Engineer: A phenylalanine sits in a target loop, just ahead of a run of aspartates. The target is an ASCH domain-containing protein from Halobacteria, or possibly one domain of it, and the binder is an antibody Fv.

Target: MPVSLDDESRVSIPSSVLTEIAALTRTQSEHVQTELQKITSAGYTPSKFVYKQYGDLKVFRCGDDVRMFGVILENIEVVDEFDHLVILLEVSEHDYQQAGVTKTQAREIQRRFGTIESEDEFWDELEGSVFDYDDITSIFE

Starting Fv: VH: EVQLVQSGAEVKKPGASVKVSCKASGYINLNDFIHWVRQAPGQGLEWMGRIFYFNGKTNYAQKFQGRVTMTRDTSISTAYMELSRLRSDDTAVYYCARNLRPYWGQGTLVTVSS VL: QSVLTQPPSVSEAPRQRVTISCSGSSSNIGGYRVHWYQQLPGKAPKLLIYYASVRPAGVSDRFSGSKSGTSASLAISGLQSEDEADYYCAAWDSSLNSVVFGGGTKLTVL

Structure prediction before any mutation:
Amino acid sequence: MPVSLDDESRVSIPSSVLTEIAALTRTQSEHVQTELQKITSAGYTPSKFVYKQYGDLKVFRCGDDVRMFGVILENIEVVDEFDHLVILLEVSEHDYQQAGVTKTQAREIQRRFGTIESEDEFWDELEGSVFDYDDITSIFE
Amino acid sequence: EVQLVQSGAEVKKPGASVKVSCKASGYINLNDFIHWVRQAPGQGLEWMGRIFYFNGKTNYAQKFQGRVTMTRDTSISTAYMELSRLRSDDTAVYYCARNLRPYWGQGTLVTVSS
Amino acid sequence: QSVLTQPPSVSEAPRQRVTISCSGSSSNIGGYRVHWYQQLPGKAPKLLIYYASVRPAGVSDRFSGSKSGTSASLAISGLQSEDEADYYCAAWDSSLNSVVFGGGTKLTVL
Repeated sequence: MPVSLDDESRVSIPSSVLTEIAALTRTQSEHVQTELQKITSAGYTPSKFVYKQYGDLKVFRCGDDVRMFGVILENIEVVDEFDHLVILLEVSEHDYQQAGVTKTQAREIQRRFGTIESEDEFWDELEGSVFDYDDITSIFE
Repeated sequence: EVQLVQSGAEVKKPGASVKVSCKASGYINLNDFIHWVRQAPGQGLEWMGRIFYFNGKTNYAQKFQGRVTMTRDTSISTAYMELSRLRSDDTAVYYCARNLRPYWGQGTLVTVSS
Repeated sequence: QSVLTQPPSVSEAPRQRVTISCSGSSSNIGGYRVHWYQQLPGKAPKLLIYYASVRPAGVSDRFSGSKSGTSASLAISGLQSEDEADYYCAAWDSSLNSVVFGGGTKLTVL
């Protein structure tokens, strides 16, 4: 049985990150939207789009000068509707050395989600919306 | 948990407009959608649209496009739904809901009659 | 007519199990999140199940949800008189660019 889609991903965008995106230029914001749409496209894992990483901290490149910093949770078994989640932590023009986010923070997030044994615990830990491809289109348009 | 309190019942004539408010008792996360759903007497639930609370971007059901306007005021934790050119079949209870999760408002009855 | 199809009513004896079906298409249930709502008479709808199978805090484990293909199902075990209500399924529909609801199912506990 051919399975053409399979890898479904979502993004968690905390309010602090929404504020950072809103402070970008229109062109920079469009690059962020494009990268988020790639991440949430069916048939891809978020790891395909990682530009750099520092332990559990993943960096995505949005055009020439903007970075998204986040954590990737892969192969989530407690949730049926998607396989992967990118939890954003920061969006800025900073390199890791000047970023406000650390690999210790990313490691702690991985640890907390790694102890989750049920779908209820997963959604309780996450708090807030996850966004799919259509949601990303709606938020920026 | 945060509760949503809606404005009171309204009686309107055909052709008028109504604006229903939906105020959170506390804080609404900026990354939430606020949805509006209505229910005519004896009928099922009908989705009208949603607003992304952070930036006010909206997504309306096609049936209401051109007649509905959803807005919000983040300074007072309030979302609004305005429906114009009312007709008798717009008589319904109007609900607001945060991400369609357990934070539904209590409902606002809007009666449209001549 | 509702985009999602539910039986208009179901009934079952106390302490038994009932299943409420929700039938859709590839443009909605087939690709998107499914939610279930309980509406007691005269009350606002209450979320029972989101993302097909997740119970929010405060919802009894007697309620369970599942999804397969283009259909979803709500199961209620250990039926009690307070379960008498209308039950609605909901999902995003990409062809309509909207949330769609089922027509609702009235549950009677006999």

How does the antibody meet that site?

Analyst: Every structure and outcome here is a prediction, with no measured affinity behind it. Numbering runs sequentially along each chain, and residues without a heavy-chain or light-chain label are the target's. The heavy chain covers that phenylalanine, F131, along with L18 and I139. The light chain lies against E81, E119, W123 and D134.

Engineer: What comes of heavy-chain K57->N with light-chain V54->K and W92->N?

Analyst: The variant is expected to be a stronger binder and becomes the parent sequence. In CDR-H2, heavy-chain N57 hydrogen-bonds to the I139 backbone, where lysine reached E141. In CDR-L2, light-chain K54 replaces simple packing on E119 with salt bridges to D80 and E119. Light-chain 92 stays marginal. This round cannot apportion the credit.

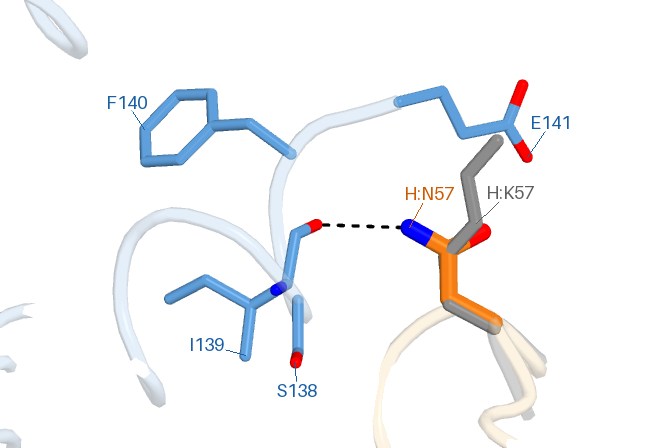
Heavy-chain K57->N beside target I139 and E141, with the old side chain gray, the new one orange and target residues blue. Only one of the repeated predictions is pictured each time, with dashes for its possible hydrogen bonds; a bond that most other predictions lack is treated as absent in the text.

Engineer: And heavy-chain R50->Q, in CDR-H2?

Analyst: A much weaker binder is expected. Arginine forms a salt bridge with D135 and a hydrogen bond to S138; with glutamine, no reliable complex emerges. The shorter, neutral side chain probably cannot anchor this particular pose.

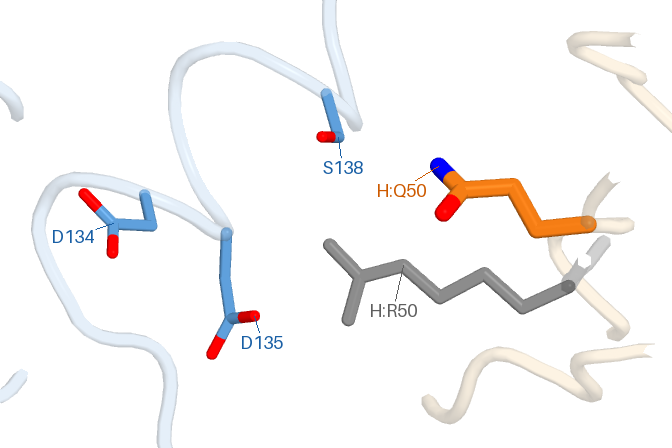
Heavy-chain R50->Q near target D134, D135 and S138.

Engineer: What about heavy-chain N57->K?

Analyst: That is expected to be a far weaker binder. Lysine trades the I139 backbone bond for bonds to the T137 and F140 backbones, and rests against S138 and I139. Those contacts don't explain the drop, but this lone reversal supports asparagine here.

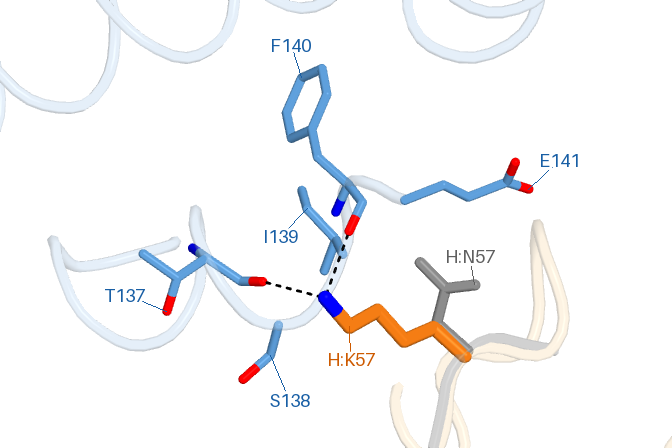
Heavy-chain N57->K along target T137 to E141.

Engineer: How does light-chain K54->L fare?

Analyst: It is expected to be a weaker binder. Leucine lies against E119 but cannot keep the salt bridges to D80 and E119. Light-chain R33 also loses its links to E8 and E81. In this pose, charge seems useful at the acidic patch.

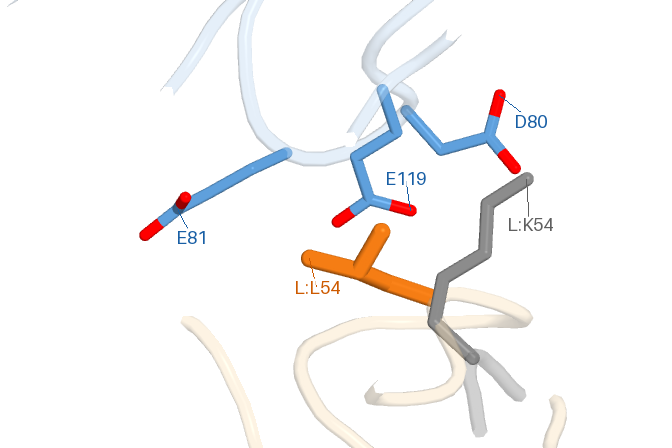
Light-chain K54->L among target D80, E81 and E119.

Engineer: Suppose heavy-chain R50->Q comes with heavy-chain L100->S?

Analyst: Expected binding is about unchanged, so the parent sequence stays. Glutamine only grazes S138, without the D135 salt bridge. The CDR-H3 serine brushes S129 and V130, where leucine had no steady partner. The pose shifts, and heavy-chain N31 leaves I13 and F131 to hydrogen-bond with S15. Since glutamine alone fares so poorly, serine appears to compensate, perhaps by allowing that shift.

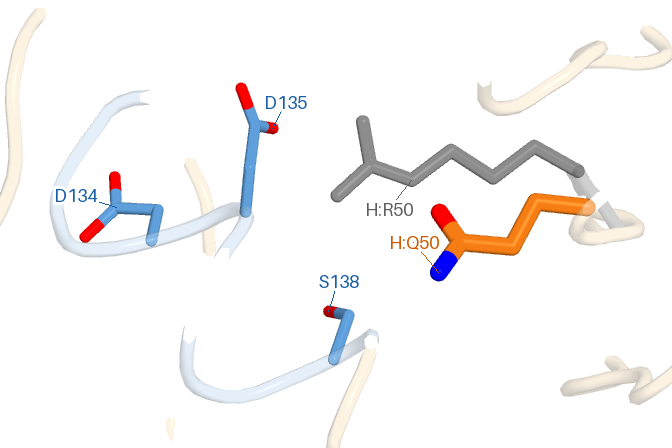
Heavy-chain R50->Q beside target D134, D135 and S138.

Engineer: What happens with heavy-chain N57->D and light-chain G31->F?

Analyst: The pair is expected to make a much weaker binder. The parent's I139 backbone bond has no dependable counterpart, as the variant cannot be placed with confidence. Aspartate may be repelled near E141, or phenylalanine may strain CDR-L1, where glycine had no steady contact.

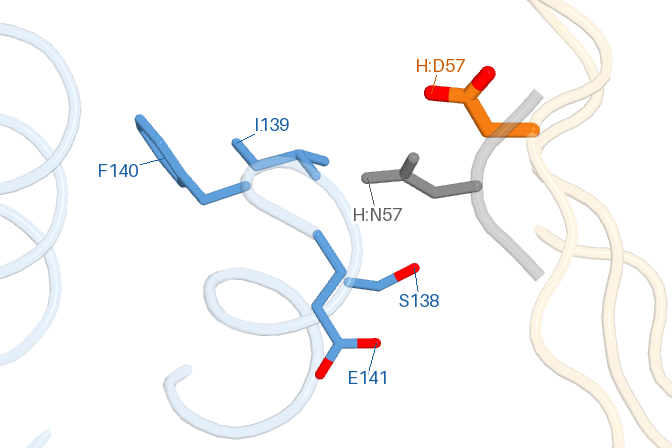
Heavy-chain N57->D near target I139 and E141.

Engineer: And heavy-chain L100->S with light-chain Y32->P?

Analyst: A stronger binder is expected, and both swaps enter the parent sequence. Proline gives up tyrosine's hydrogen bond and packing with D134, while serine skims S129 and V130. The pose moves: heavy-chain N31 again switches to S15, heavy-chain N99 bonds to D135, and heavy-chain R101 settles against W123. The benefit may come from this repositioning, though neither swap is tested alone.

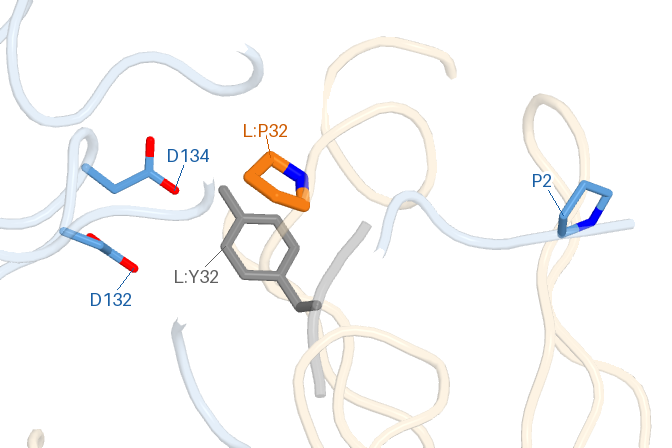
Light-chain Y32->P near target P2, D132 and D134.

Engineer: What does light-chain K54->V do from there?

Analyst: It is expected to give a stronger binder and is carried forward. In the shifted pose, lysine pairs with E8, bonds to the D80 backbone and touches E81. Valine simply rests on D80, while heavy-chain F54 gains packing on S15 and light-chain N92 on D134. A compact side chain may let this pose seat better. Leucine's setback came in the earlier pose, so the preference may depend on context as well as size.

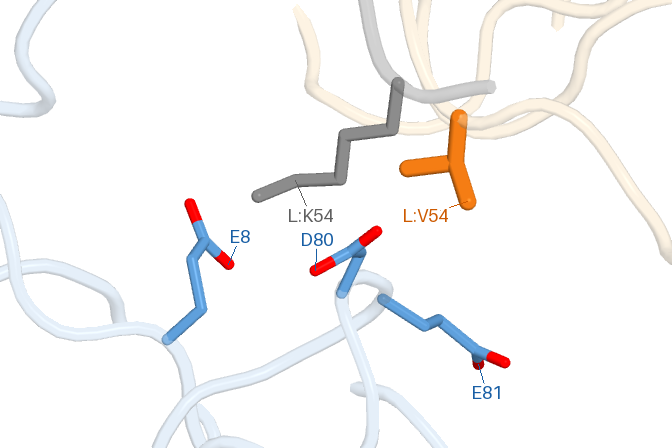
Light-chain K54->V near target E8, D80 and E81.

Engineer: How about heavy-chain F52->I?

Analyst: The expectation is a far weaker binder. This CDR-H2 ring spans L18, F131 and I139, and with isoleucine no convincing arrangement appears. A branched aliphatic side chain probably cannot cover that hydrophobic patch as a flat ring does.

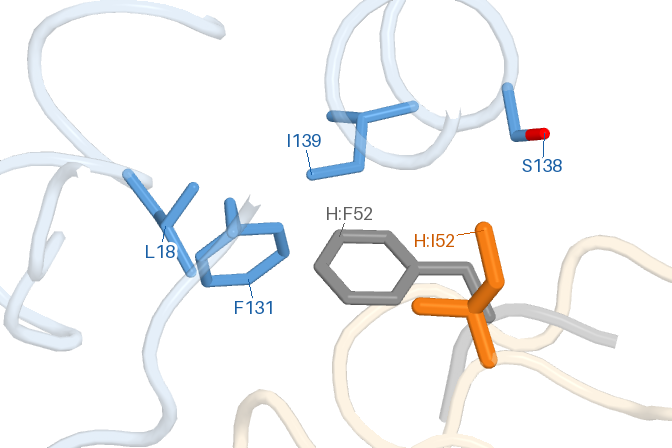
Heavy-chain F52->I against target L18, F131 and I139.

Engineer: In CDR-H1, what of heavy-chain N29->R and N31->S?

Analyst: Together they are expected to yield a much weaker binder. In the parent, heavy-chain N29 rests on G128, and heavy-chain N31 bonds to S15 and, through its backbone, S129. The variant has no trustworthy pose. Arginine may crowd the loop, or serine may offer too little contact.

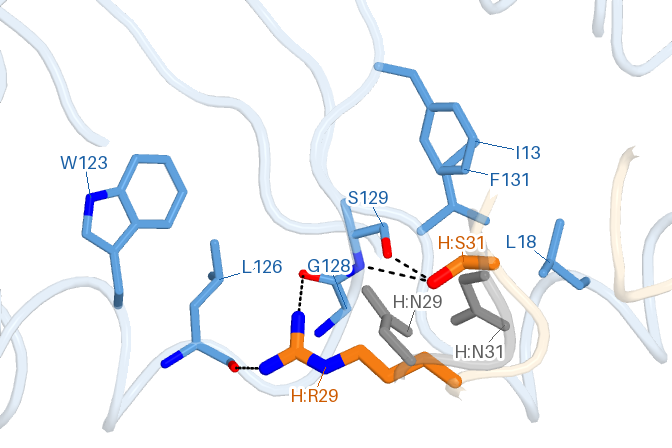
Heavy-chain N31->S and N29->R near target I13, G128, S129 and F131.

Engineer: And heavy-chain N29->S with light-chain Y51->H and N92->E?

Analyst: This is expected to be a substantially weaker binder. Serine only brushes G128 and nearby residues. Histidine meets E119 and W123, abandoning tyrosine's packing on R10 and E81 and its bond to D132. Glutamate loses asparagine's hold on D134, plausibly through charge repulsion. The pose also shifts, pulling heavy-chain F33 off D135 and I139.

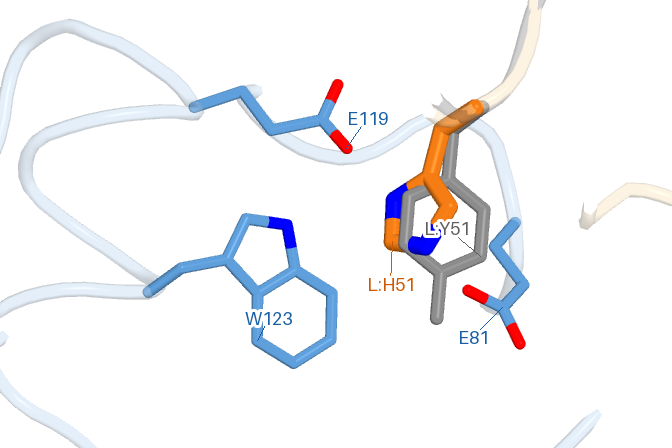
Light-chain Y51->H near target E81, E119 and W123, with the old binder laid onto the new pose.

Engineer: What follows from heavy-chain F54->Y and N99->T with light-chain N92->W?

Analyst: A far weaker binder is expected. Tyrosine keeps L18 but loses S15, threonine drops the D135 hydrogen bond, and tryptophan hardly reaches D134. Heavy-chain N31 and light-chain Y51 lose their bonds to S15 and D132. Heavy-chain R50 regains its D135 salt bridge, apparently too little to offset the scattered losses.

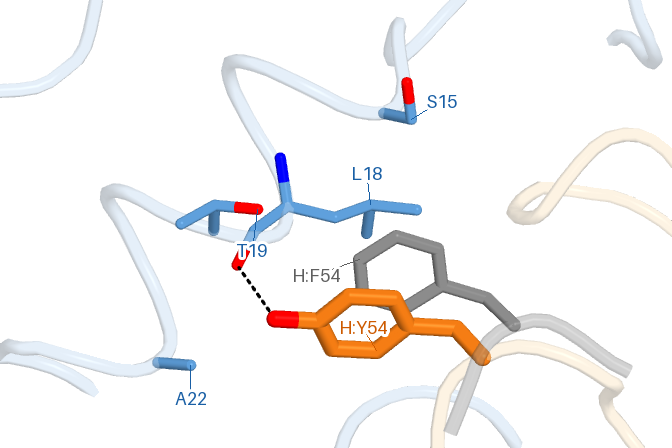
Heavy-chain F54->Y beside target S15, L18, T19 and A22.

Engineer: And heavy-chain N31->R and F54->Y with light-chain Y50->A?

Analyst: The combination is expected to be a much weaker binder. The original heavy-chain residues both meet S15, and the light-chain framework tyrosine lies on E81. No credible complex forms after the swaps. Crowding near S15 and lost packing on E81 are both possible causes.

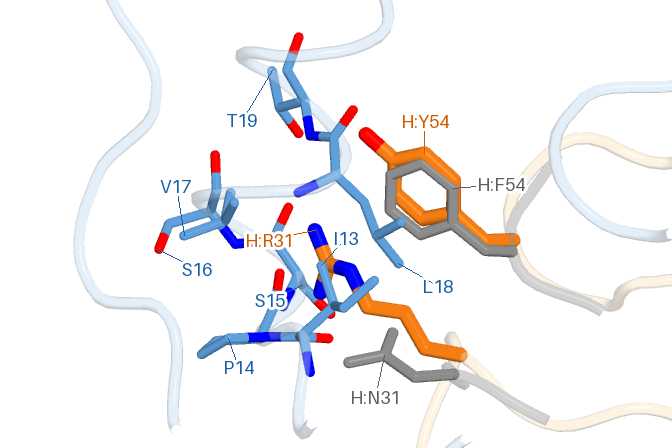
Heavy-chain N31->R and F54->Y near target I13 to T19, with the variant laid onto the earlier design's pose.

Engineer: How do heavy-chain L30->F, F33->Y and N59->R turn out?

Analyst: They are expected to produce a markedly weaker binder. Heavy-chain 30 still has no steady partner. Tyrosine adds bonds to the D135 and I139 backbones but loses F131, and arginine turns a faint E141 contact into a salt bridge. Meanwhile, light-chain N97 loses its E141 bond and light-chain N92 its D134 packing. The new polar links may not repay what they displace.

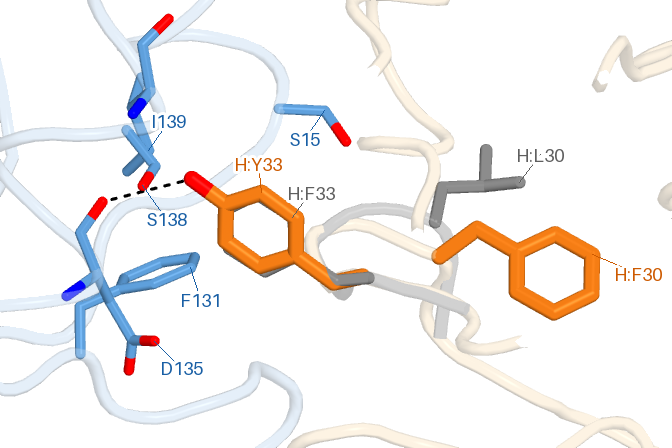
Heavy-chain F33->Y and L30->F near target S15, F131, D135 and I139.

Engineer: What about heavy-chain D32->P and F52->Y?

Analyst: Here a far weaker binder is expected. Aspartate only skims S129, whereas phenylalanine covers L18, F131 and I139; the variant's placement is uncertain. A hydroxyl may fit that nonpolar patch poorly, or proline may distort CDR-H1.

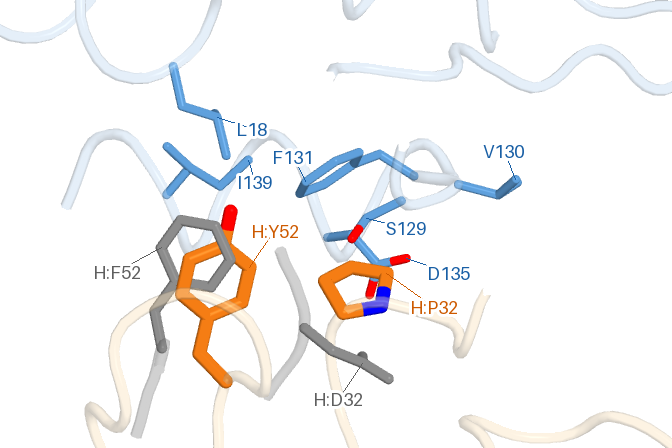
Heavy-chain F52->Y and D32->P near target L18, S129, F131 and I139.

Engineer: And heavy-chain N29->L and N31->T with light-chain N92->F?

Analyst: It is expected to be a comparable binder, and the parent sequence stands. Leucine loses G128. Threonine replaces the S15 hydrogen bond with packing on S15 and L18, and adds bonds to S129. Phenylalanine keeps the D134 packing without the hydrogen bond. Gains and losses seem to cancel.

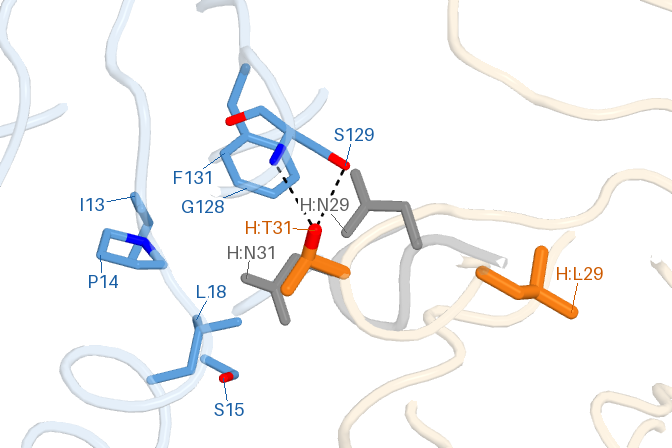
Heavy-chain N31->T and N29->L near target S15, L18, G128 and S129.

Engineer: Which design comes out best overall?

Analyst: The one from round eight, expected to be a far stronger binder than the start, with a confidently modelled interface. It carries heavy-chain K57->N and L100->S with light-chain Y32->P and W92->N. Light-chain 54 is back to valine.

Final Fv: VH: EVQLVQSGAEVKKPGASVKVSCKASGYINLNDFIHWVRQAPGQGLEWMGRIFYFNGNTNYAQKFQGRVTMTRDTSISTAYMELSRLRSDDTAVYYCARNSRPYWGQGTLVTVSS VL: QSVLTQPPSVSEAPRQRVTISCSGSSSNIGGPRVHWYQQLPGKAPKLLIYYASVRPAGVSDRFSGSKSGTSASLAISGLQSEDEADYYCAANDSSLNSVVFGGGTKLTVL

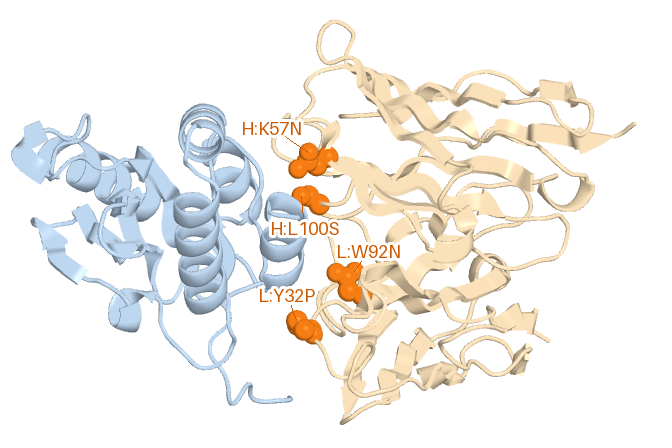
The whole final complex, with the target pale blue, the binder pale orange and side chains that differ from the start as orange spheres.

Engineer: So what does this target want from a binder?

Analyst: The predictions favor phenylalanines at heavy-chain 33, 52 and 54 over the patch formed by L18, F131 and I139, with direct evidence for heavy-chain 52. Around it, they favor neutral hydrogen-bonding side chains: asparagine or perhaps threonine at heavy-chain 31, and asparagine at heavy-chain 57 and 99. Heavy-chain R50 reaches S138, while serine at heavy-chain 100 accompanies the preferred pose.

Along the acidic edge, light-chain R33 pairs with D132 and D135, light-chain Y50 and Y51 cover E81, and light-chain N92 meets D134. Compact valine suits light-chain 54 in this pose.

The predictions argue against isoleucine at heavy-chain 52 and lysine at heavy-chain 57. From combined swaps, they more tentatively discourage hydroxyls on the central rings, arginines in CDR-H1, and acidic side chains facing D134 or E141. An added salt bridge alone does not assure stronger predicted binding.